# Reshaping a minibinder against a bacterial response regulator domain

The starting design was a helical, 73-residue minibinder resting its second helix against a response regulatory domain-containing protein from unclassified bacteria. All structures and binding outcomes here were computed, not measured.

Target: MSKIKVMFSSRPKLLSDIIRNMIERQSDMIVVGEVIDPIELIFALRDTDVDVVIITPHKANGEPRICGQLLKENPKMRILILTGESESVHIYQSGSRPEKIERPTEQIIIDVIRNHN

Starting binder: PKDLLRLRLEFRDKAIEAVRSDEGGEIDPVRLFLIFLSVIEKYDGEGFLSSDEELSPEFMEIFNEILEEFESQ

Computed backbone of the complex, before any changes:
Amino acid sequence: MSKIKVMFSSRPKLLSDIIRNMIERQSDMIVVGEVIDPIELIFALRDTDVDVVIITPHKANGEPRICGQLLKENPKMRILILTGESESVHIYQSGSRPEKIERPTEQIIIDVIRNHN
Amino acid sequence: PKDLLRLRLEFRDKAIEAVRSDEGGEIDPVRLFLIFLSVIEKYDGEGFLSSDEELSPEFMEIFNEILEEFESQ
């Protein structure tokens, strides 16, 4: 069975272990890559088949331009942005309005990655 | 380090408030992670994050210390 392929851009890098451990505990998920700067995702995604990208940007206001470009080049992918500004996750995918979930738990994030509509 | 003390106290205060608002009395690691991001973003301009956006070991020590405190309850 194919696993859900997850790549993430986690800042700060030292906290990436929390996200990685969360994903690796799931038998239906695999981490296929990690980058530090979200701009590096543009290049990494050209060589790697990825279902979900998780971004933890350092600065508040998420970067809309990078999300738009990533989805344009990878239209079946979903992007999750974890932000401290409102302690929330923002979900972006082609053909849908952005979604925001406030104060998500670990299980909520896992459910979103599994695409439970 | 008096800025680190302020960060520790603010993080602890926010973590306590989150535990009180969750009826389970326990804090989710993702919730704590997002609270920590909220606090460190506030202090970004005070030199705790480099231009490389790398956290110092001191920030990670604070996060792990608080996480252990609430997990041991």

Along binder helix 2, V30 touched target T105 and E106, F33 met target L15 and I18, and L37 and S38 lay against target G84. Just before that helix, binder D28 hydrogen-bonded to the backbone of target E106. Binder E53 formed a salt bridge from helix 3 to target R11, while helix 4 leaned on target L14 and I18.

Each mutant was compared with its parent, the best design up to then.

## 1. I40V+E53S+L55R

Predicted binding stayed put with I40V+E53S+L55R. The binder gave up its salt bridge to target R11 and the contacts of I40 and L55 with target P12, apparently at little cost. The parent remained.

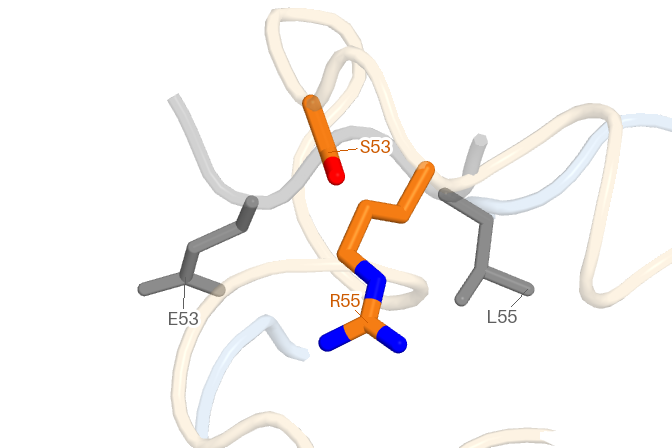
E53S and L55R, with old side chains gray and new ones orange; target residues, blue elsewhere, are too distant to appear. Throughout, dashed lines are the polar contacts of just the one model drawn; only those that persist from model to model count as bonds in the text.

## 2. E53Q

E53Q was predicted to be a neutral change and was not kept. Uncharged glutamine let go of target R11 and H58, suggesting the salt bridge was dispensable here.

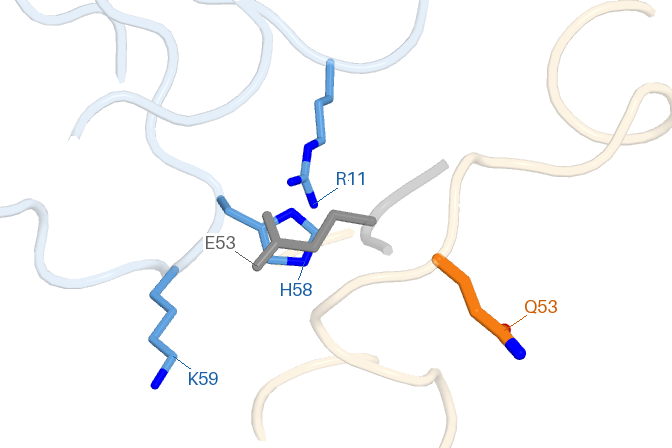
E53Q beside target R11, H58 and K59.

## 3. L49A+E53S

Under L49A+E53S, modelled binding was essentially unaffected, so the parent stayed. Both shortened side chains lost touch with target H58, implying that this packing contributed little.

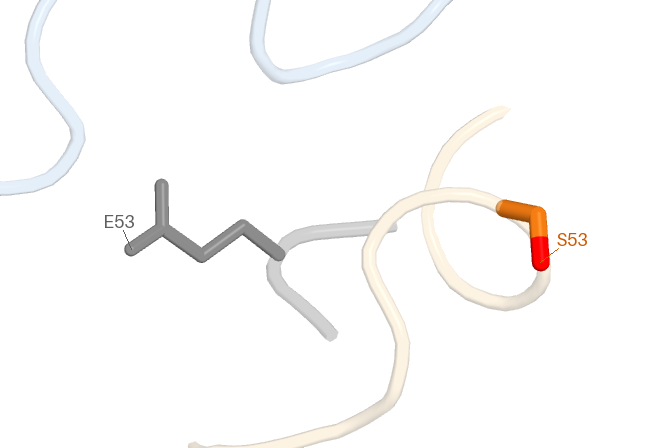
E53S, with no target residue in range.

## 4. D28I+F33K+E53T

As far as predicted binding went, D28I+F33K+E53T was detrimental. The mutant could not be placed reliably. Lysine may have suited the greasy surface of target L15 and I18 poorly, and isoleucine's side chain cannot hydrogen-bond to target E106, but neither effect was isolated.

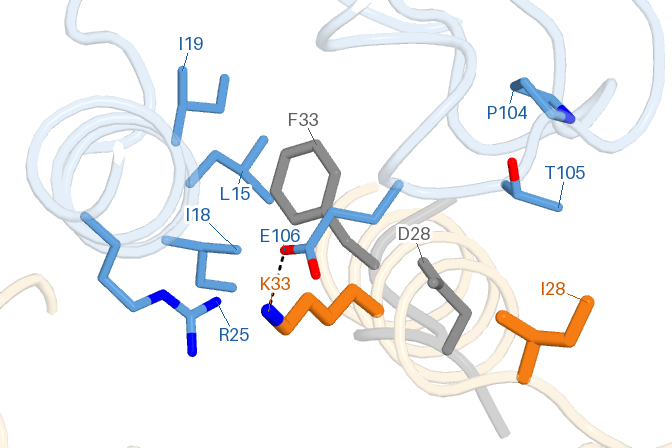
F33K and D28I near target L15, I18, T105 and E106.

## 5. S38L+E41R

Computed binding went down with S38L+E41R. In the parent, S38 had touched target G84, and E41 had hydrogen-bonded to the backbone of target E85. Larger side chains may have crowded this close approach, though no dependable pose emerged to confirm it.

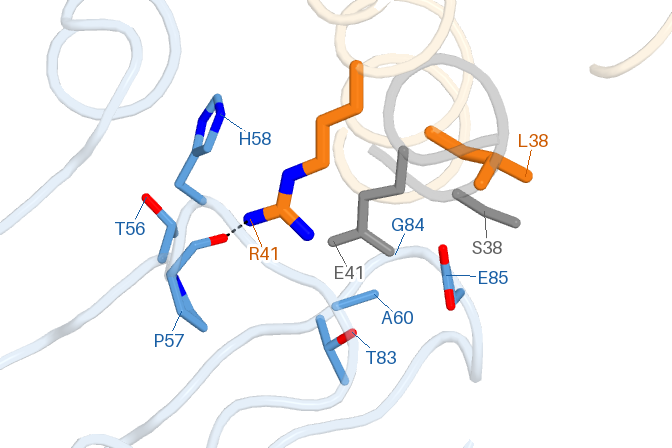
E41R and S38L near target H58, G84 and E85.

## 6. V30L+F33M+L49K

V30L+F33M+L49K gave a better predicted binder and became the parent. Where valine had touched target T105 and E106, the longer leucine reached hydrophobic target I18, M22 and L82. Flexible M33 kept target L15 and I18 and traded T56 for L14, while binder K49 left target H58. Improved hydrophobic packing plausibly explained the gain, though no single replacement could be credited.

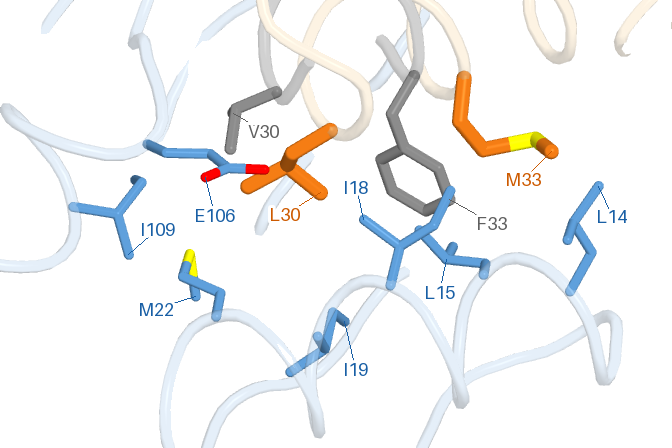
V30L and F33M among target L14, L15, I18 and M22.

## 7. E41A

Under E41A, modelled binding was better, and the replacement was kept. Glutamate had only grazed target K59 in this parent, and alanine just brushed target E85. Nearby, binder L34 gained target P104, L37 moved from target P12 to G84, and S38 hydrogen-bonded to target E87. A small, helix-friendly residue may have let helix 2 settle more comfortably.

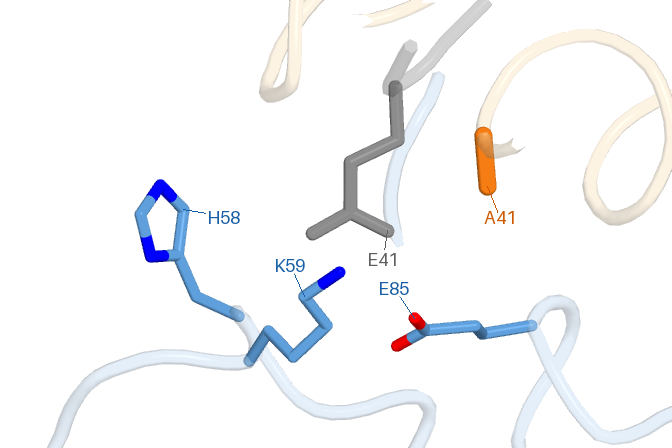
E41A beside target H58, K59 and E85.

## 8. P29L+N64F

For predicted binding, P29L+N64F was beneficial, and both were carried forward. Leucine touched target I18, as proline had. On helix 4, phenylalanine packed against target L14, which asparagine had hardly reached. Covering that leucine may have helped, although the pair was never separated.

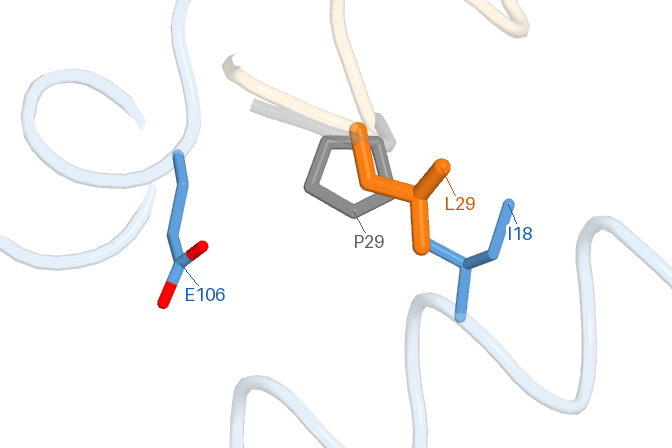
P29L with target I18 and E106.

## 9. D28N+E53W+E54K

Computed binding fell sharply with D28N+E53W+E54K, and the pose became uncertain. The parent's D28 had hydrogen-bonded to target E106, E53 had shared a backbone hydrogen bond with target K13, and E54 had skimmed target P12 and K13. Asparagine may have been a weaker acceptor, or lysine unwelcome near the positive K13.

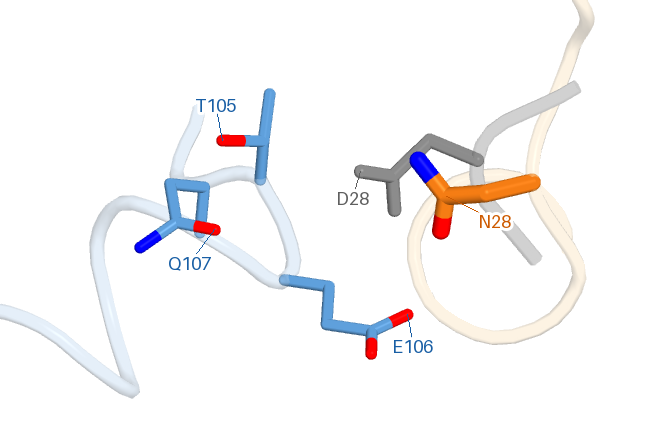
D28N overlaid on the parent's pose, near target T105, E106 and Q107.

## 10. S50G

S50G was probably neutral, by the predictions, and was not adopted. Serine on helix 3 had only brushed target H58, so glycine's loss of that contact seemingly mattered little.

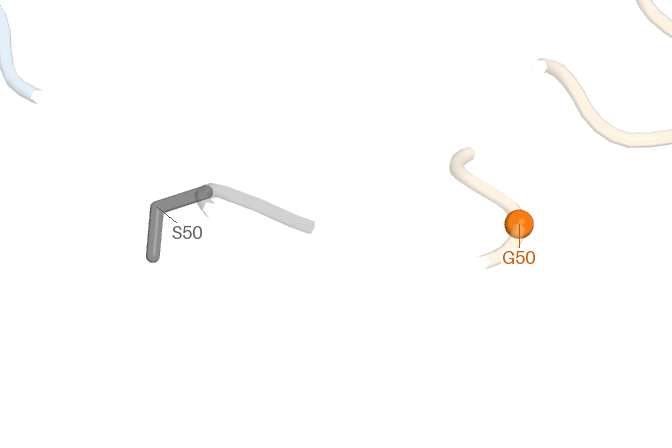
S50G, with no target residue nearby.

## 11. L30Q+M33F+E53D

Under L30Q+M33F+E53D, modelled binding was far worse, with no trustworthy pose. Binder L30 had packed against target I18 and E106, and M33 against target P12, L14, L15 and I18. Polar glutamine plausibly spoiled this largely hydrophobic contact, but the restored phenylalanine or the shorter acid at 53 could have contributed.

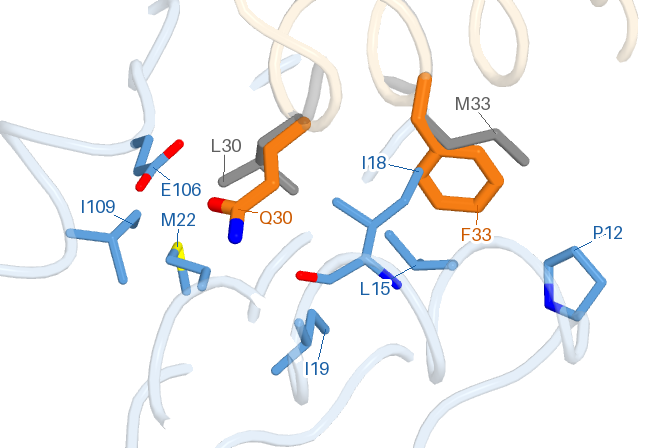
L30Q and M33F overlaid on the parent's pose, near target L15, I18 and M22.

## 12. K14R+D52Q

As far as computed binding went, K14R+D52Q was beneficial, and it became the parent. On helix 1, lysine had lacked a steady partner, whereas arginine formed a salt bridge with target E87, despite the nearby positive target R103. Binder D52 had grazed target R11 and P12, and the longer glutamine rested on target H58. Either new contact could have helped.

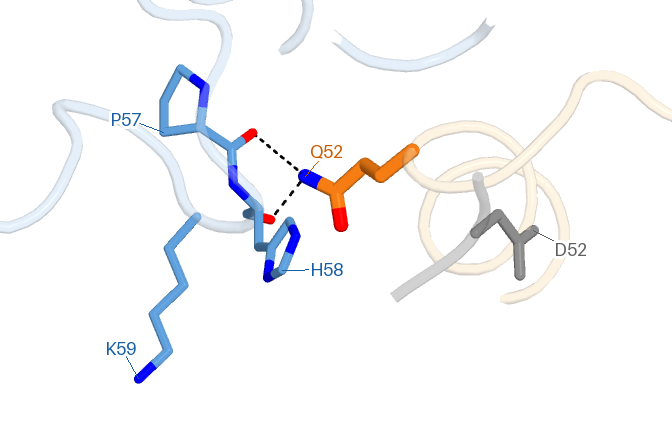
D52Q beside target P57, H58 and K59.

## 13. E53P+S56T+M60A

Predicted binding went down with E53P+S56T+M60A. Proline lost the salt bridge to target R11, and alanine lost methionine's packing against target L14. Binder position 56 made no lasting contact either way. Those losses, or proline straining helix 3, could explain the decline.

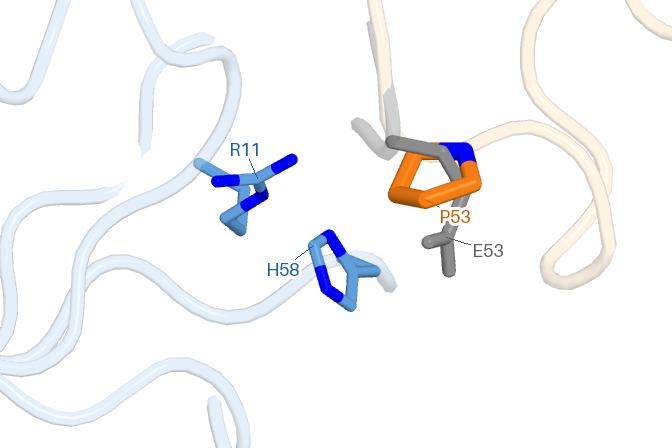
E53P near target R11 and H58.

## 14. G45R+S51P

G45R+S51P gave a worse predicted binder. Neither new residue held the target, and before, only S51 had grazed it, at P12. However, binder F48 lost target E85 and E53 lost its bridge to target R11, suggesting that helix 3 had been disturbed.

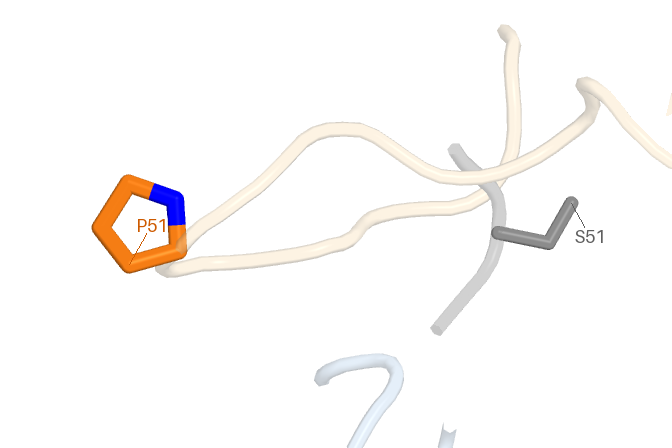
S51P, with no target residue close enough to draw.

## 15. S51P+E53P

Under S51P+E53P, modelled binding was worse. Binder position 51 lost its faint contact with target P12, and position 53 exchanged the bridge to target R11 for packing against H58. Proline cannot donate a backbone hydrogen bond, so the pair may have distorted helix 3.

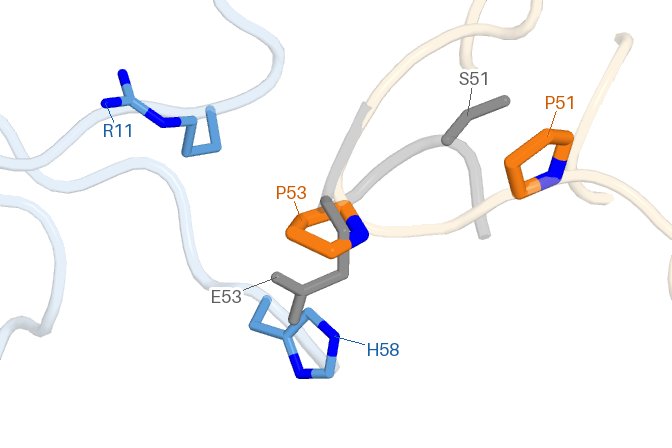
E53P and S51P with target R11 and H58.

## 16. D28R+E53Q

For predicted binding, D28R+E53Q was severely detrimental, leaving no reliable placement. E53Q removed the charge paired with target R11, but had been neutral in the starting design, so suspicion fell on D28R. Aspartate's hydrogen bond to the backbone of target E106 may have mattered more than its repulsion from that acidic side chain.

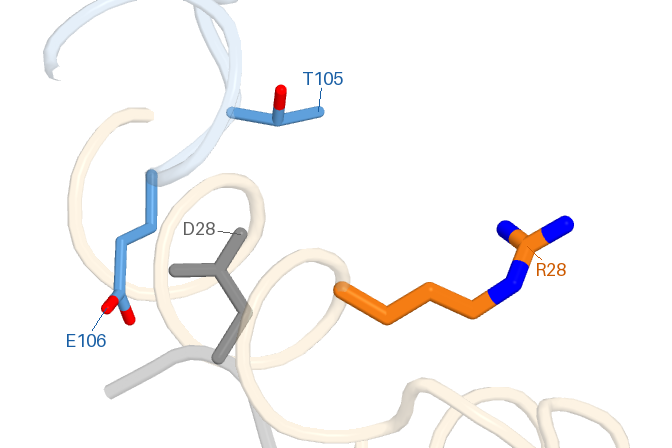
D28R overlaid on the parent's pose, beside target T105 and E106.

## 17. R20K+E53P

Computed binding dropped with R20K+E53P. Binder position 20 had no steady target contact before or after. Proline still touched target R11 but could not form a salt bridge, making it the likelier cause, perhaps through its rigid backbone.

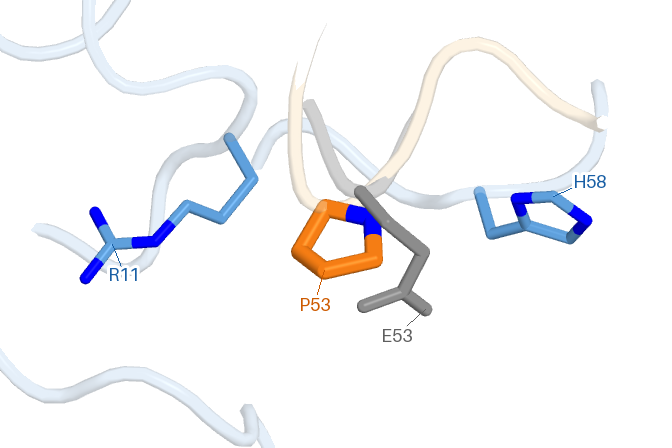
E53P alongside target R11 and H58.

## 18. G45R+E53P

G45R+E53P gave a much worse predicted binder. Position 45 stayed off the target, while proline reduced the bridge with target R11 to a glancing touch. Both replacements may have strained helix 3, but the contacts did not explain so large a drop.

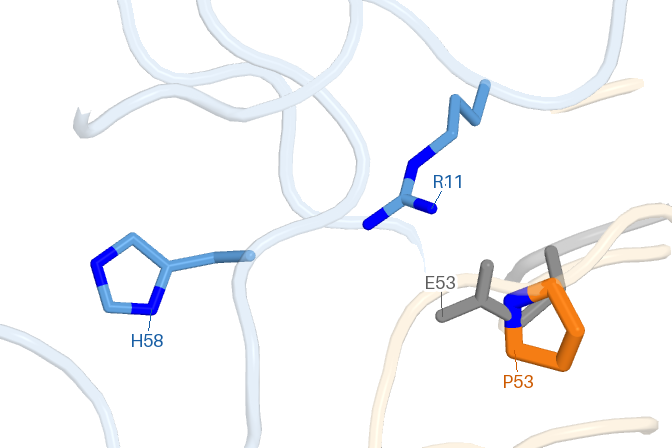
E53P with target R11 and H58.

## What this target wants from a binder

Mutant 12 was the best overall, predicted to bind far better than the start, with a confidently modelled interface. It carried K14R+P29L+V30L+F33M+E41A+L49K+D52Q+N64F.

Final binder: PKDLLRLRLEFRDRAIEAVRSDEGGEIDLLRLMLIFLSVIAKYDGEGFKSSQEELSPEFMEIFFEILEEFESQ

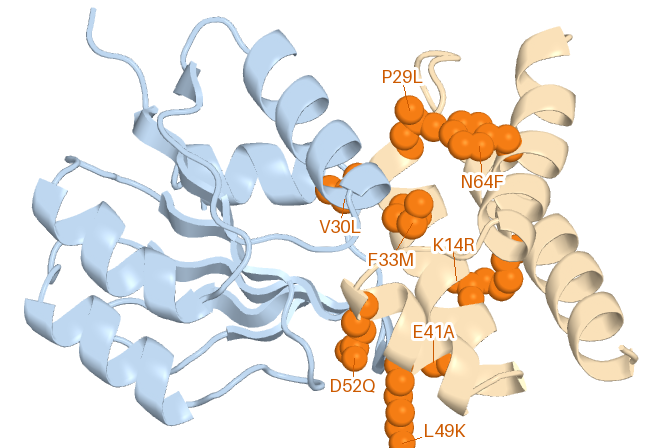
The final complex, with the target pale blue, the binder pale orange and side chains changed from the start as orange spheres.

The predictions favored hydrophobic coverage of target L14, L15, I18 and M22. Binder L29, L30 and M33 supplied it from helix 2, while L55, M60, F63 and F64 gathered around target L14. Where helix 2 passed target G84 and E85, small side chains were preferred: serine at 38 and alanine at 41, the only improving replacement tested alone.

Around that core, the favored design kept binder D28 bonded to the backbone of target E106, paired R14 with target E87, and laid Q52 on target H58. The salt bridge from binder E53 to target R11 looked optional, at least in the starting design.

The predictions disfavored mutants that replaced binder D28, put polar or charged residues at 30 or 33, added bulk at 38 and 41, or brought proline or G45R into helix 3. All of these came in combinations, so their individual costs remain inferences.